Side-chain swaps in a nanobody against a Brachybacterium ABC transporter ATPase

The target is the ATPase of a multidrug ABC transporter from Brachybacterium, or possibly one domain of it. The site is a largely helical surface with a hydrophobic middle, bordered by loops and charged side chains.

Target sequence: MSPRSQPADPVTGSDPPAVQFDGIGVVRDEAVLLLEATGSVDSGGILAVTGPNGAGKTTLLCTVAGILEPTSGQVRVNGRVPDDRDRAFRRSLAALIGPPQTARDLTIAEHLQFIAATWGARAGQAREKAGELLAELDIAQLGSRYPHELSSGQTQLASIALTLARPFDVLVLDEPEQRLDPDRLGLVIAALQRRTHEGAALMIASHSPRLVDELATDVLEIDW

Starting nanobody, 123 residues: EVQLLESGGGEVQPGGSLRLSCAASGFTISDNTMSWYRQAPGKQREWVSVIALGDVTFYAESVKGRFTISRDNAKNTLYLQMSSLRAEDTAVYYCAKLKDPDEPSFNESSYYWGQGTLVTVKP

Computed backbone of the complex, before any changes:
Amino acid sequence: MSPRSQPADPVTGSDPPAVQFDGIGVVRDEAVLLLEATGSVDSGGILAVTGPNGAGKTTLLCTVAGILEPTSGQVRVNGRVPDDRDRAFRRSLAALIGPPQTARDLTIAEHLQFIAATWGARAGQAREKAGELLAELDIAQLGSRYPHELSSGQTQLASIALTLARPFDVLVLDEPEQRLDPDRLGLVIAALQRRTHEGAALMIASHSPRLVDELATDVLEIDW
Amino acid sequence: EVQLLESGGGEVQPGGSLRLSCAASGFTISDNTMSWYRQAPGKQREWVSVIALGDVTFYAESVKGRFTISRDNAKNTLYLQMSSLRAEDTAVYYCAKLKDPDEPSFNESSYYWGQGTLVTVKP
């Protein structure tokens, strides 16, 4: 695939944002879960979403991931209205919001292989992808473990690996730094940087000043 | 409408073999993730095996090496070849189709279920 030609000014004529949300509000049962949020993130960019607990960070991420329909405003992900029942949308977006679903009787490596196979990998490719993700997060020894055998920090790393195992142009993460010591957080930051260098757009809700400082290309503070 | 019809259950002696079949209609079996589950008397339903897209297969530890999941796409039929059967394999075996083939899951609510076929391994 050829790179897209640009005019003489390389920063002009940019593609539309990978994620764009305009005036997003969510009200459920008379409670305001998110008052109003507007922002965007380009391919290769990272939008950090900050603010106090309960301000609507997770709610915003859920609207982008197609889990929750906004009460007002509009969201587009690569030109599509988010819909987690639409295969094209699910191929374009991966999300870690809350704990992922896991099978008690599959090891962590087998979960990763299963996800890879779902999205087209044959058995050898699936094993290779699983091994690469585990090595990237320095949890290769955990590949033979079952989900209930992991500590909370190990579970968080495995959950991130599971999220990264599927295809995406857009990656949505709710507090990926949770339960991680500084060395483990560093590995996650590096893994996320690699995905943006490959062209992914990231939206990350975070309370970690380090994560925001090291990753974000733009910051949206949600305050109510 | 998704329909799954299991067959091939029966009585067998320890060490014996059986092949279960699941005739599928309303969808194309090769485009979907398919599983076998089982439920022994007085126990919760448990996962046995899955065949994912690309014919990538996984097995519960208790059956690994003894059971083989496969499918015949021309007949739109899922199989479970069981060998070296043991008394603890006695159960109703269910064919299951993952509702959303793009979202791996092992939750019971994520599957359409057949009616089941009884396998009895004599003590």

Every structure and binding outcome here comes from computed predictions, and none is measured. Each trial alters the parent sequence, meaning the best design so far, and swaps always name binder residues.

Trial 1. Binder T33 in CDR1 touches target F114, while G54 in CDR2 has no stable contact. How would T33N/G54N change engagement with the target?

Result: It strengthens predicted engagement, and both swaps enter the parent sequence. N33 keeps the F114 contact and hydrogen-bonds to target T118, while N54 bonds to the backbone of target G120 and touches R122. These amides plausibly anchor the edge of the hydrophobic patch.

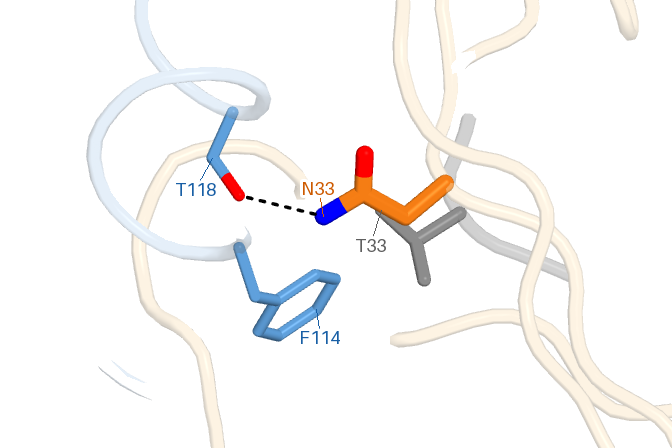
T33N beside target F114 and T118, with the old side chain gray, the new one orange and target residues blue. Here and below, any dashes link polar atoms that lie close in one sampled model; the text follows the consensus of the predictions, so the two can differ.

Trial 2. Binder P104 in CDR3 rests against target F114 and I115. Is P104V likely to make the binder stickier?

Result: No, predicted binding is about unchanged, so proline stays. Valine meets the same residues, suggesting that either small nonpolar side chain fits. Binder E103 loses its salt bridge to target R90.

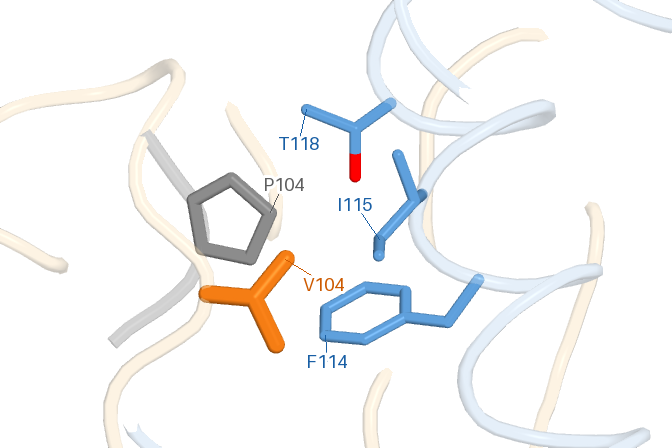
P104V with target F114, I115 and T118.

Trial 3. In CDR3, D100 forms a salt bridge with target R90, and F106 lies against target T102, A103, L106 and F114. Would you keep D100F/F106L or drop it?

Result: Either way; modelled binding hardly shifts, and the parent sequence stands. F100 meets target R85, while the new leucine retains only target A103. A gain at one position could be masking a loss at the other.

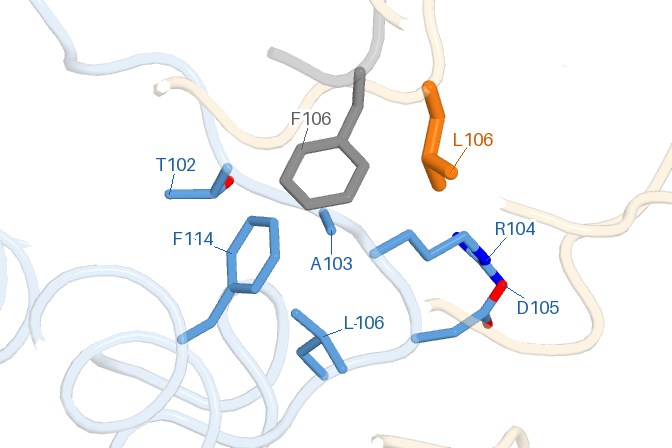
F106L among target T102, A103, L106 and F114.

Trial 4. Binder P104 still sits against target F114 and I115. Does the P104T variant bind more tightly than the parent sequence?

Result: Yes, it is predicted to, and the swap is kept. T104 holds those contacts and adds target T118, though binder E103 again loses its bridge to target R90. Since similarly shaped valine brings no gain, the hydroxyl may be what helps.

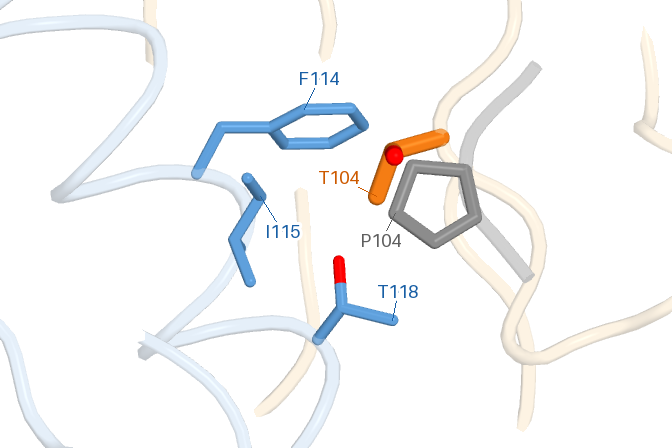
P104T with target F114, I115 and T118.

Trial 5. Binder N54 bonds to the backbone of target G120 and touches R122. For binding, is N54G an upgrade or a downgrade?

Result: A predicted downgrade, so N54 stays. Glycine makes no lasting contact. This reversal isolates part of trial 1 and suggests that the asparagine contributes in its own right.

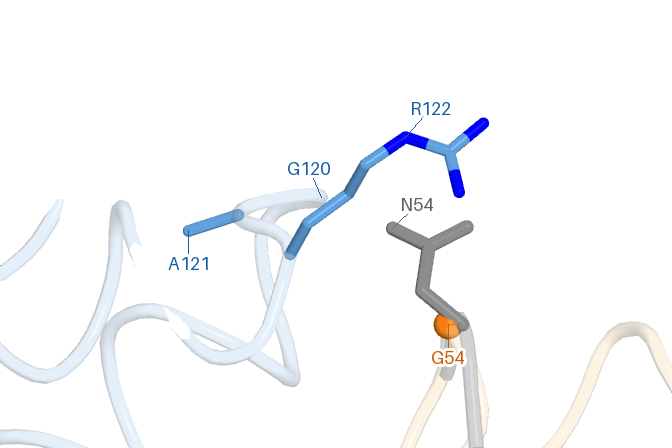
N54G beside target G120, A121 and R122.

Trial 6. Binder D100 now only grazes target R90. How would D100Y change engagement?

Result: Modelled engagement strengthens, and Y100 is carried forward. It lies against target D84, R85 and R90, its broad ring probably covering surface that aspartate cannot. Binder F106 also gains contact with target H111 and a backbone hydrogen bond with target Q101.

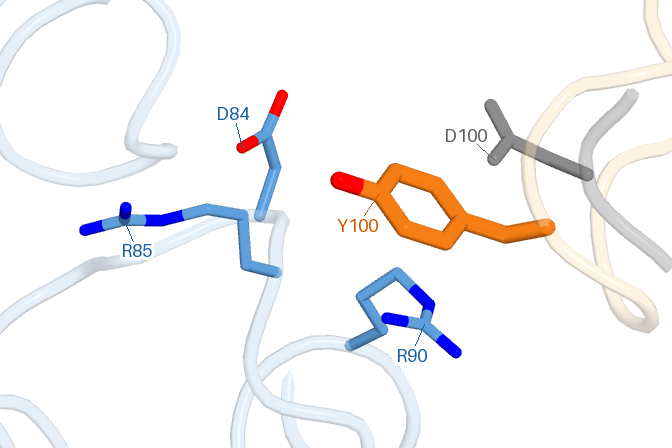
D100Y with target D84, R85 and R90.

Trial 7. Binder L53 in CDR2 leans on target T118. Is L53Y likely to make the binder stickier?

Result: No, expected binding is much the same, and leucine stays. Tyrosine also touches T118, while binder N54 trades its backbone partner from target G120 to A117, apparently an even exchange.

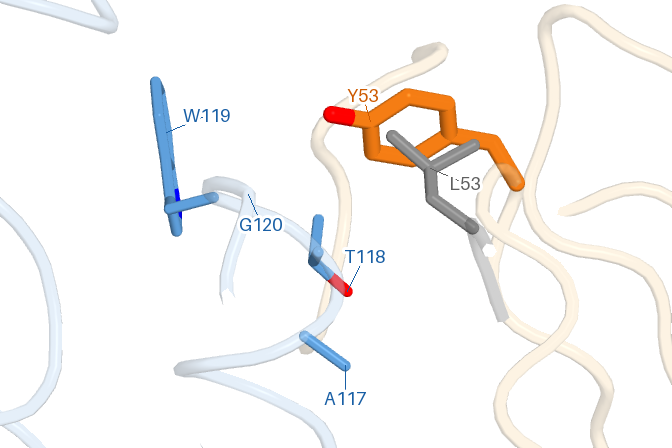
L53Y near target A117, T118, W119 and G120.

Trial 8. Binder L53 contacts target T118, which E103 in CDR3 only brushes. Would you keep L53Y/E103T or drop it?

Result: Drop it; predicted binding suffers greatly. The binder shifts position, Y53 has no stable partner, and T103 only skims target L162 and R166. Binder N33 and A52 both lose target F114. Since L53Y alone is neutral, E103T or the combination is the likely cause, although the glutamate's faint contact does not explain why.

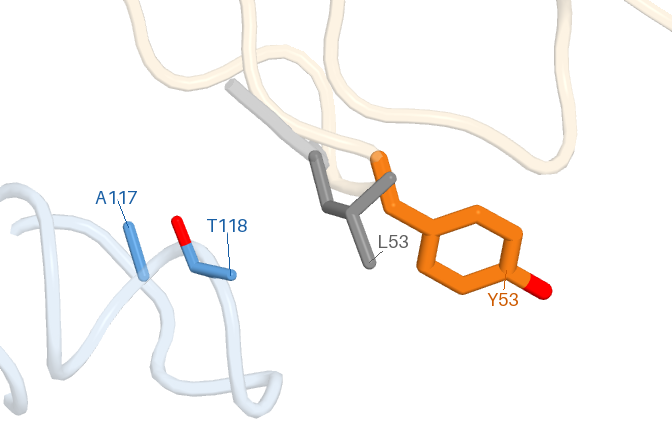
L53Y with target A117 and T118.

Trial 9. Binder T104 touches target F114, I115 and T118, and its neighbour S105 grazes target Q101. Does the T104M/S105T variant bind more tightly than the parent sequence?

Result: No, far less tightly in the prediction, so neither swap is kept. T105 hydrogen-bonds to target Q101, but binder F106 loses its backbone bond there. M104 meets target L106, H111 and F114, leaving I115 and T118. Methionine may be too long for this spot, though neither swap is tested alone.

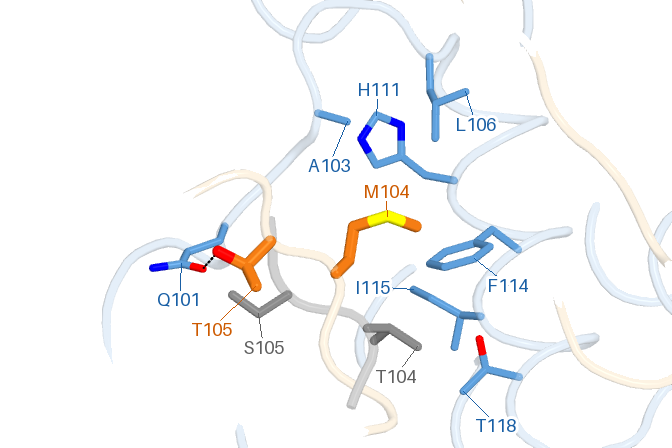
T104M/S105T amid target Q101, L106, H111, F114, I115 and T118.

Trial 10. In CDR2, A52 touches target F114 and A117, and L53 touches target T118. Is A52V/L53Y an upgrade or a downgrade?

Result: A predicted upgrade, and both swaps join the parent sequence. Those contacts persist, and Y53 now hydrogen-bonds to the target backbone at T118 and G120, while binder N54 gives up its G120 bond. As L53Y alone is neutral, valine may fill space better or help position the tyrosine.

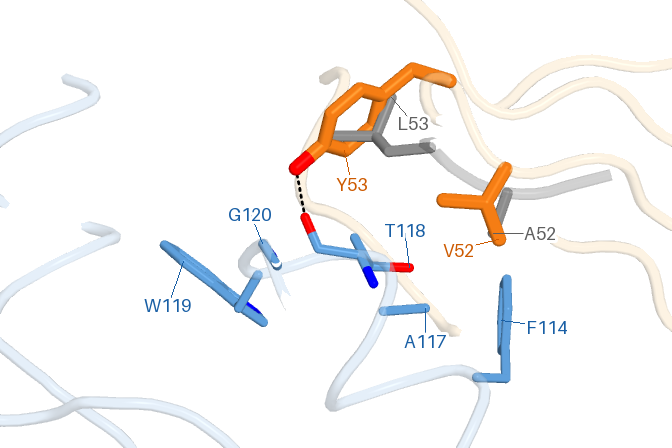
A52V/L53Y against target F114, A117, T118 and G120.

Trial 11. Binder N33 hydrogen-bonds to target T118. How would N33P change engagement?

Result: It sharply weakens computed engagement, so N33 stays. Proline scarcely reaches T118, and binder Y53 loses its bonds to the target backbone. Proline cannot donate a hydrogen bond, and its rigid ring may also disturb the neighbouring loop.

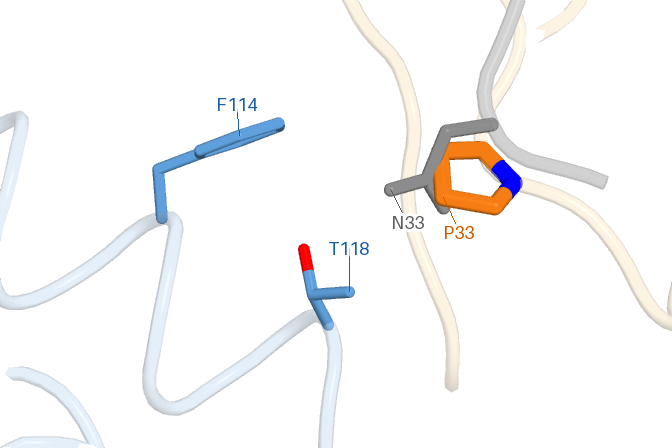
N33P beside target F114 and T118.

Trial 12. Binder N54 now bonds to the backbone of target A121, while D102 in CDR3 forms salt bridges with target R87 and R90 and touches W119. Is N54I/D102I likely to make the binder stickier?

Result: No, it is predicted to be far less sticky and is discarded. I54 meets target A117 and G120, and I102 meets target R87 and W119. Nonpolar contact probably cannot replace the lost hydrogen bonding and charge pairing, though each swap's share is unknown.

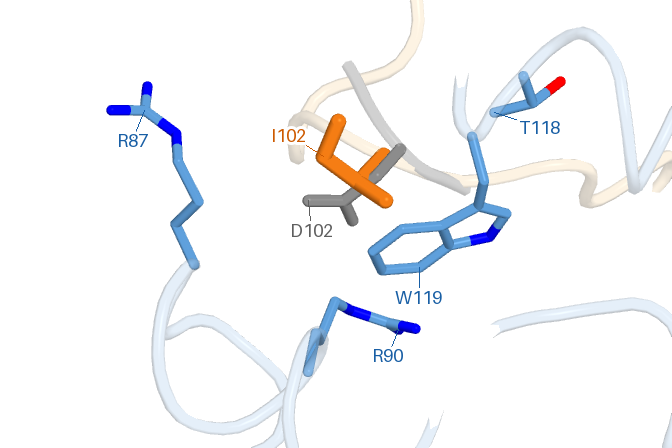
D102I with target R87, R90 and W119.

Trial 13. Binder V52 touches target F114 and A117. Binder F106 nestles among target Q101, T102, A103, L106, H111 and F114, sharing a backbone bond with Q101. Would you keep V52I/F106T or drop it?

Result: Drop it; modelled binding falls steeply. I52 keeps valine's contacts, but T106 only grazes target T102 and A103, and binder T104 loses target I115 and T118. Vacating the ring's pocket seems the likelier cause, although isoleucine could contribute.

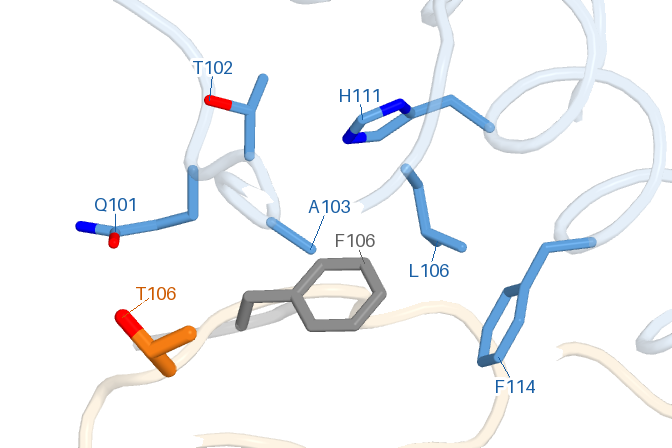
F106T among target Q101, T102, A103, L106, H111 and F114.

Trial 14. Binder N33 bonds to target T118, and binder F106 fills that same pocket. Does the N33W/F106V variant bind more tightly than the parent sequence?

Result: No, predicted binding is far weaker, and the parent sequence stands. W33 touches target F114 and T118 without the hydrogen bond, while V106 merely brushes target Q101. Both the lost polar anchor and the underfilled pocket may matter.

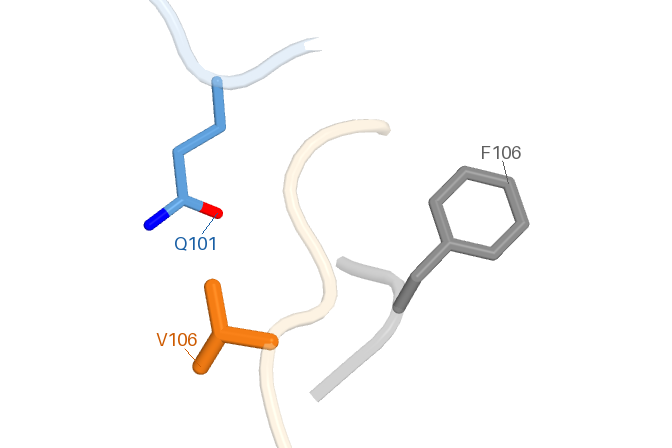
F106V near target Q101, with the old binder laid onto the new pose.

Trial 15. Binder F58 in CDR2 spans target L106, E110, Q113 and F114, while binder T104 touches target F114, I115 and T118. Is F58L/T104V an upgrade or a downgrade?

Result: A large predicted downgrade, so neither swap is kept. V104 preserves threonine's contacts, but L58 reaches only target F114. Losing the wide aromatic face is a plausible cause, perhaps compounded by losing threonine's hydroxyl.

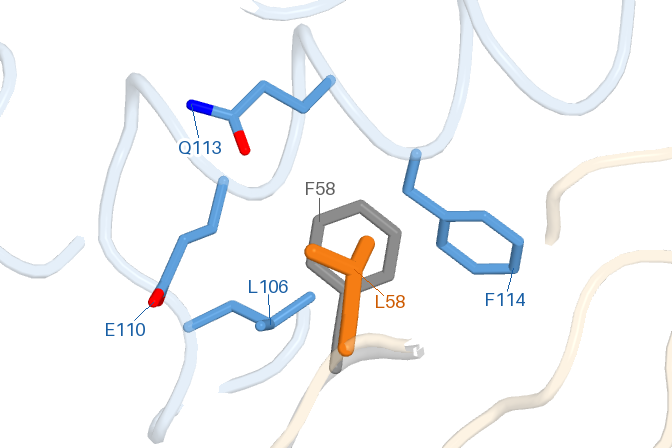
F58L with target L106, E110, Q113 and F114.

The best design overall comes from trial 10 and carries T33N/A52V/L53Y/G54N/D100Y/P104T. It is predicted to bind far better than the start, with a confidently modelled interface.

Final sequence: EVQLLESGGGEVQPGGSLRLSCAASGFTISDNNMSWYRQAPGKQREWVSVIVYNDVTFYAESVKGRFTISRDNAKNTLYLQMSSLRAEDTAVYYCAKLKYPDETSFNESSYYWGQGTLVTVKP

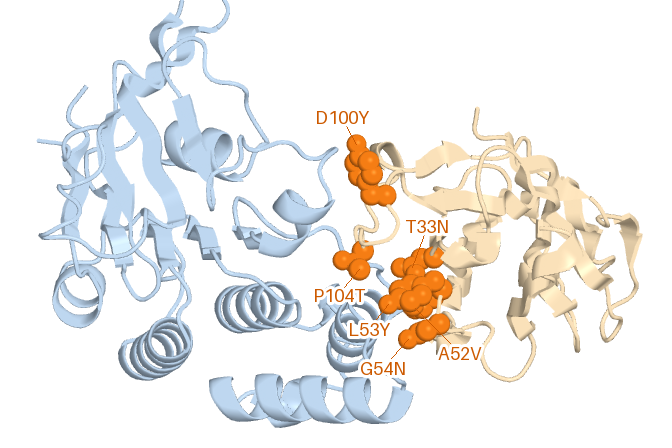
The whole final complex, with the target pale blue, the binder pale orange and side chains that differ from the start as orange spheres.

What does this target want from a binder? The predictions favor hydrophobic cover around target F114, supplied by aromatic F58 and F106, compact V50 and V52, and a small threonine at binder position 104. Around that core, they favor hydrogen bonds from binder N33, Y53 and N54 to target T118, G120 and A121. At the charged edge, they favor an acidic binder D102 facing target R87 and R90, with a tyrosine at 100 alongside.

They argue against proline at binder position 33 and glycine at 54. On the less certain evidence of paired swaps, they also disfavor threonine or valine at 106, leucine at 58, methionine at 104, tryptophan at 33, isoleucines at 54 and 102, and threonine in place of E103.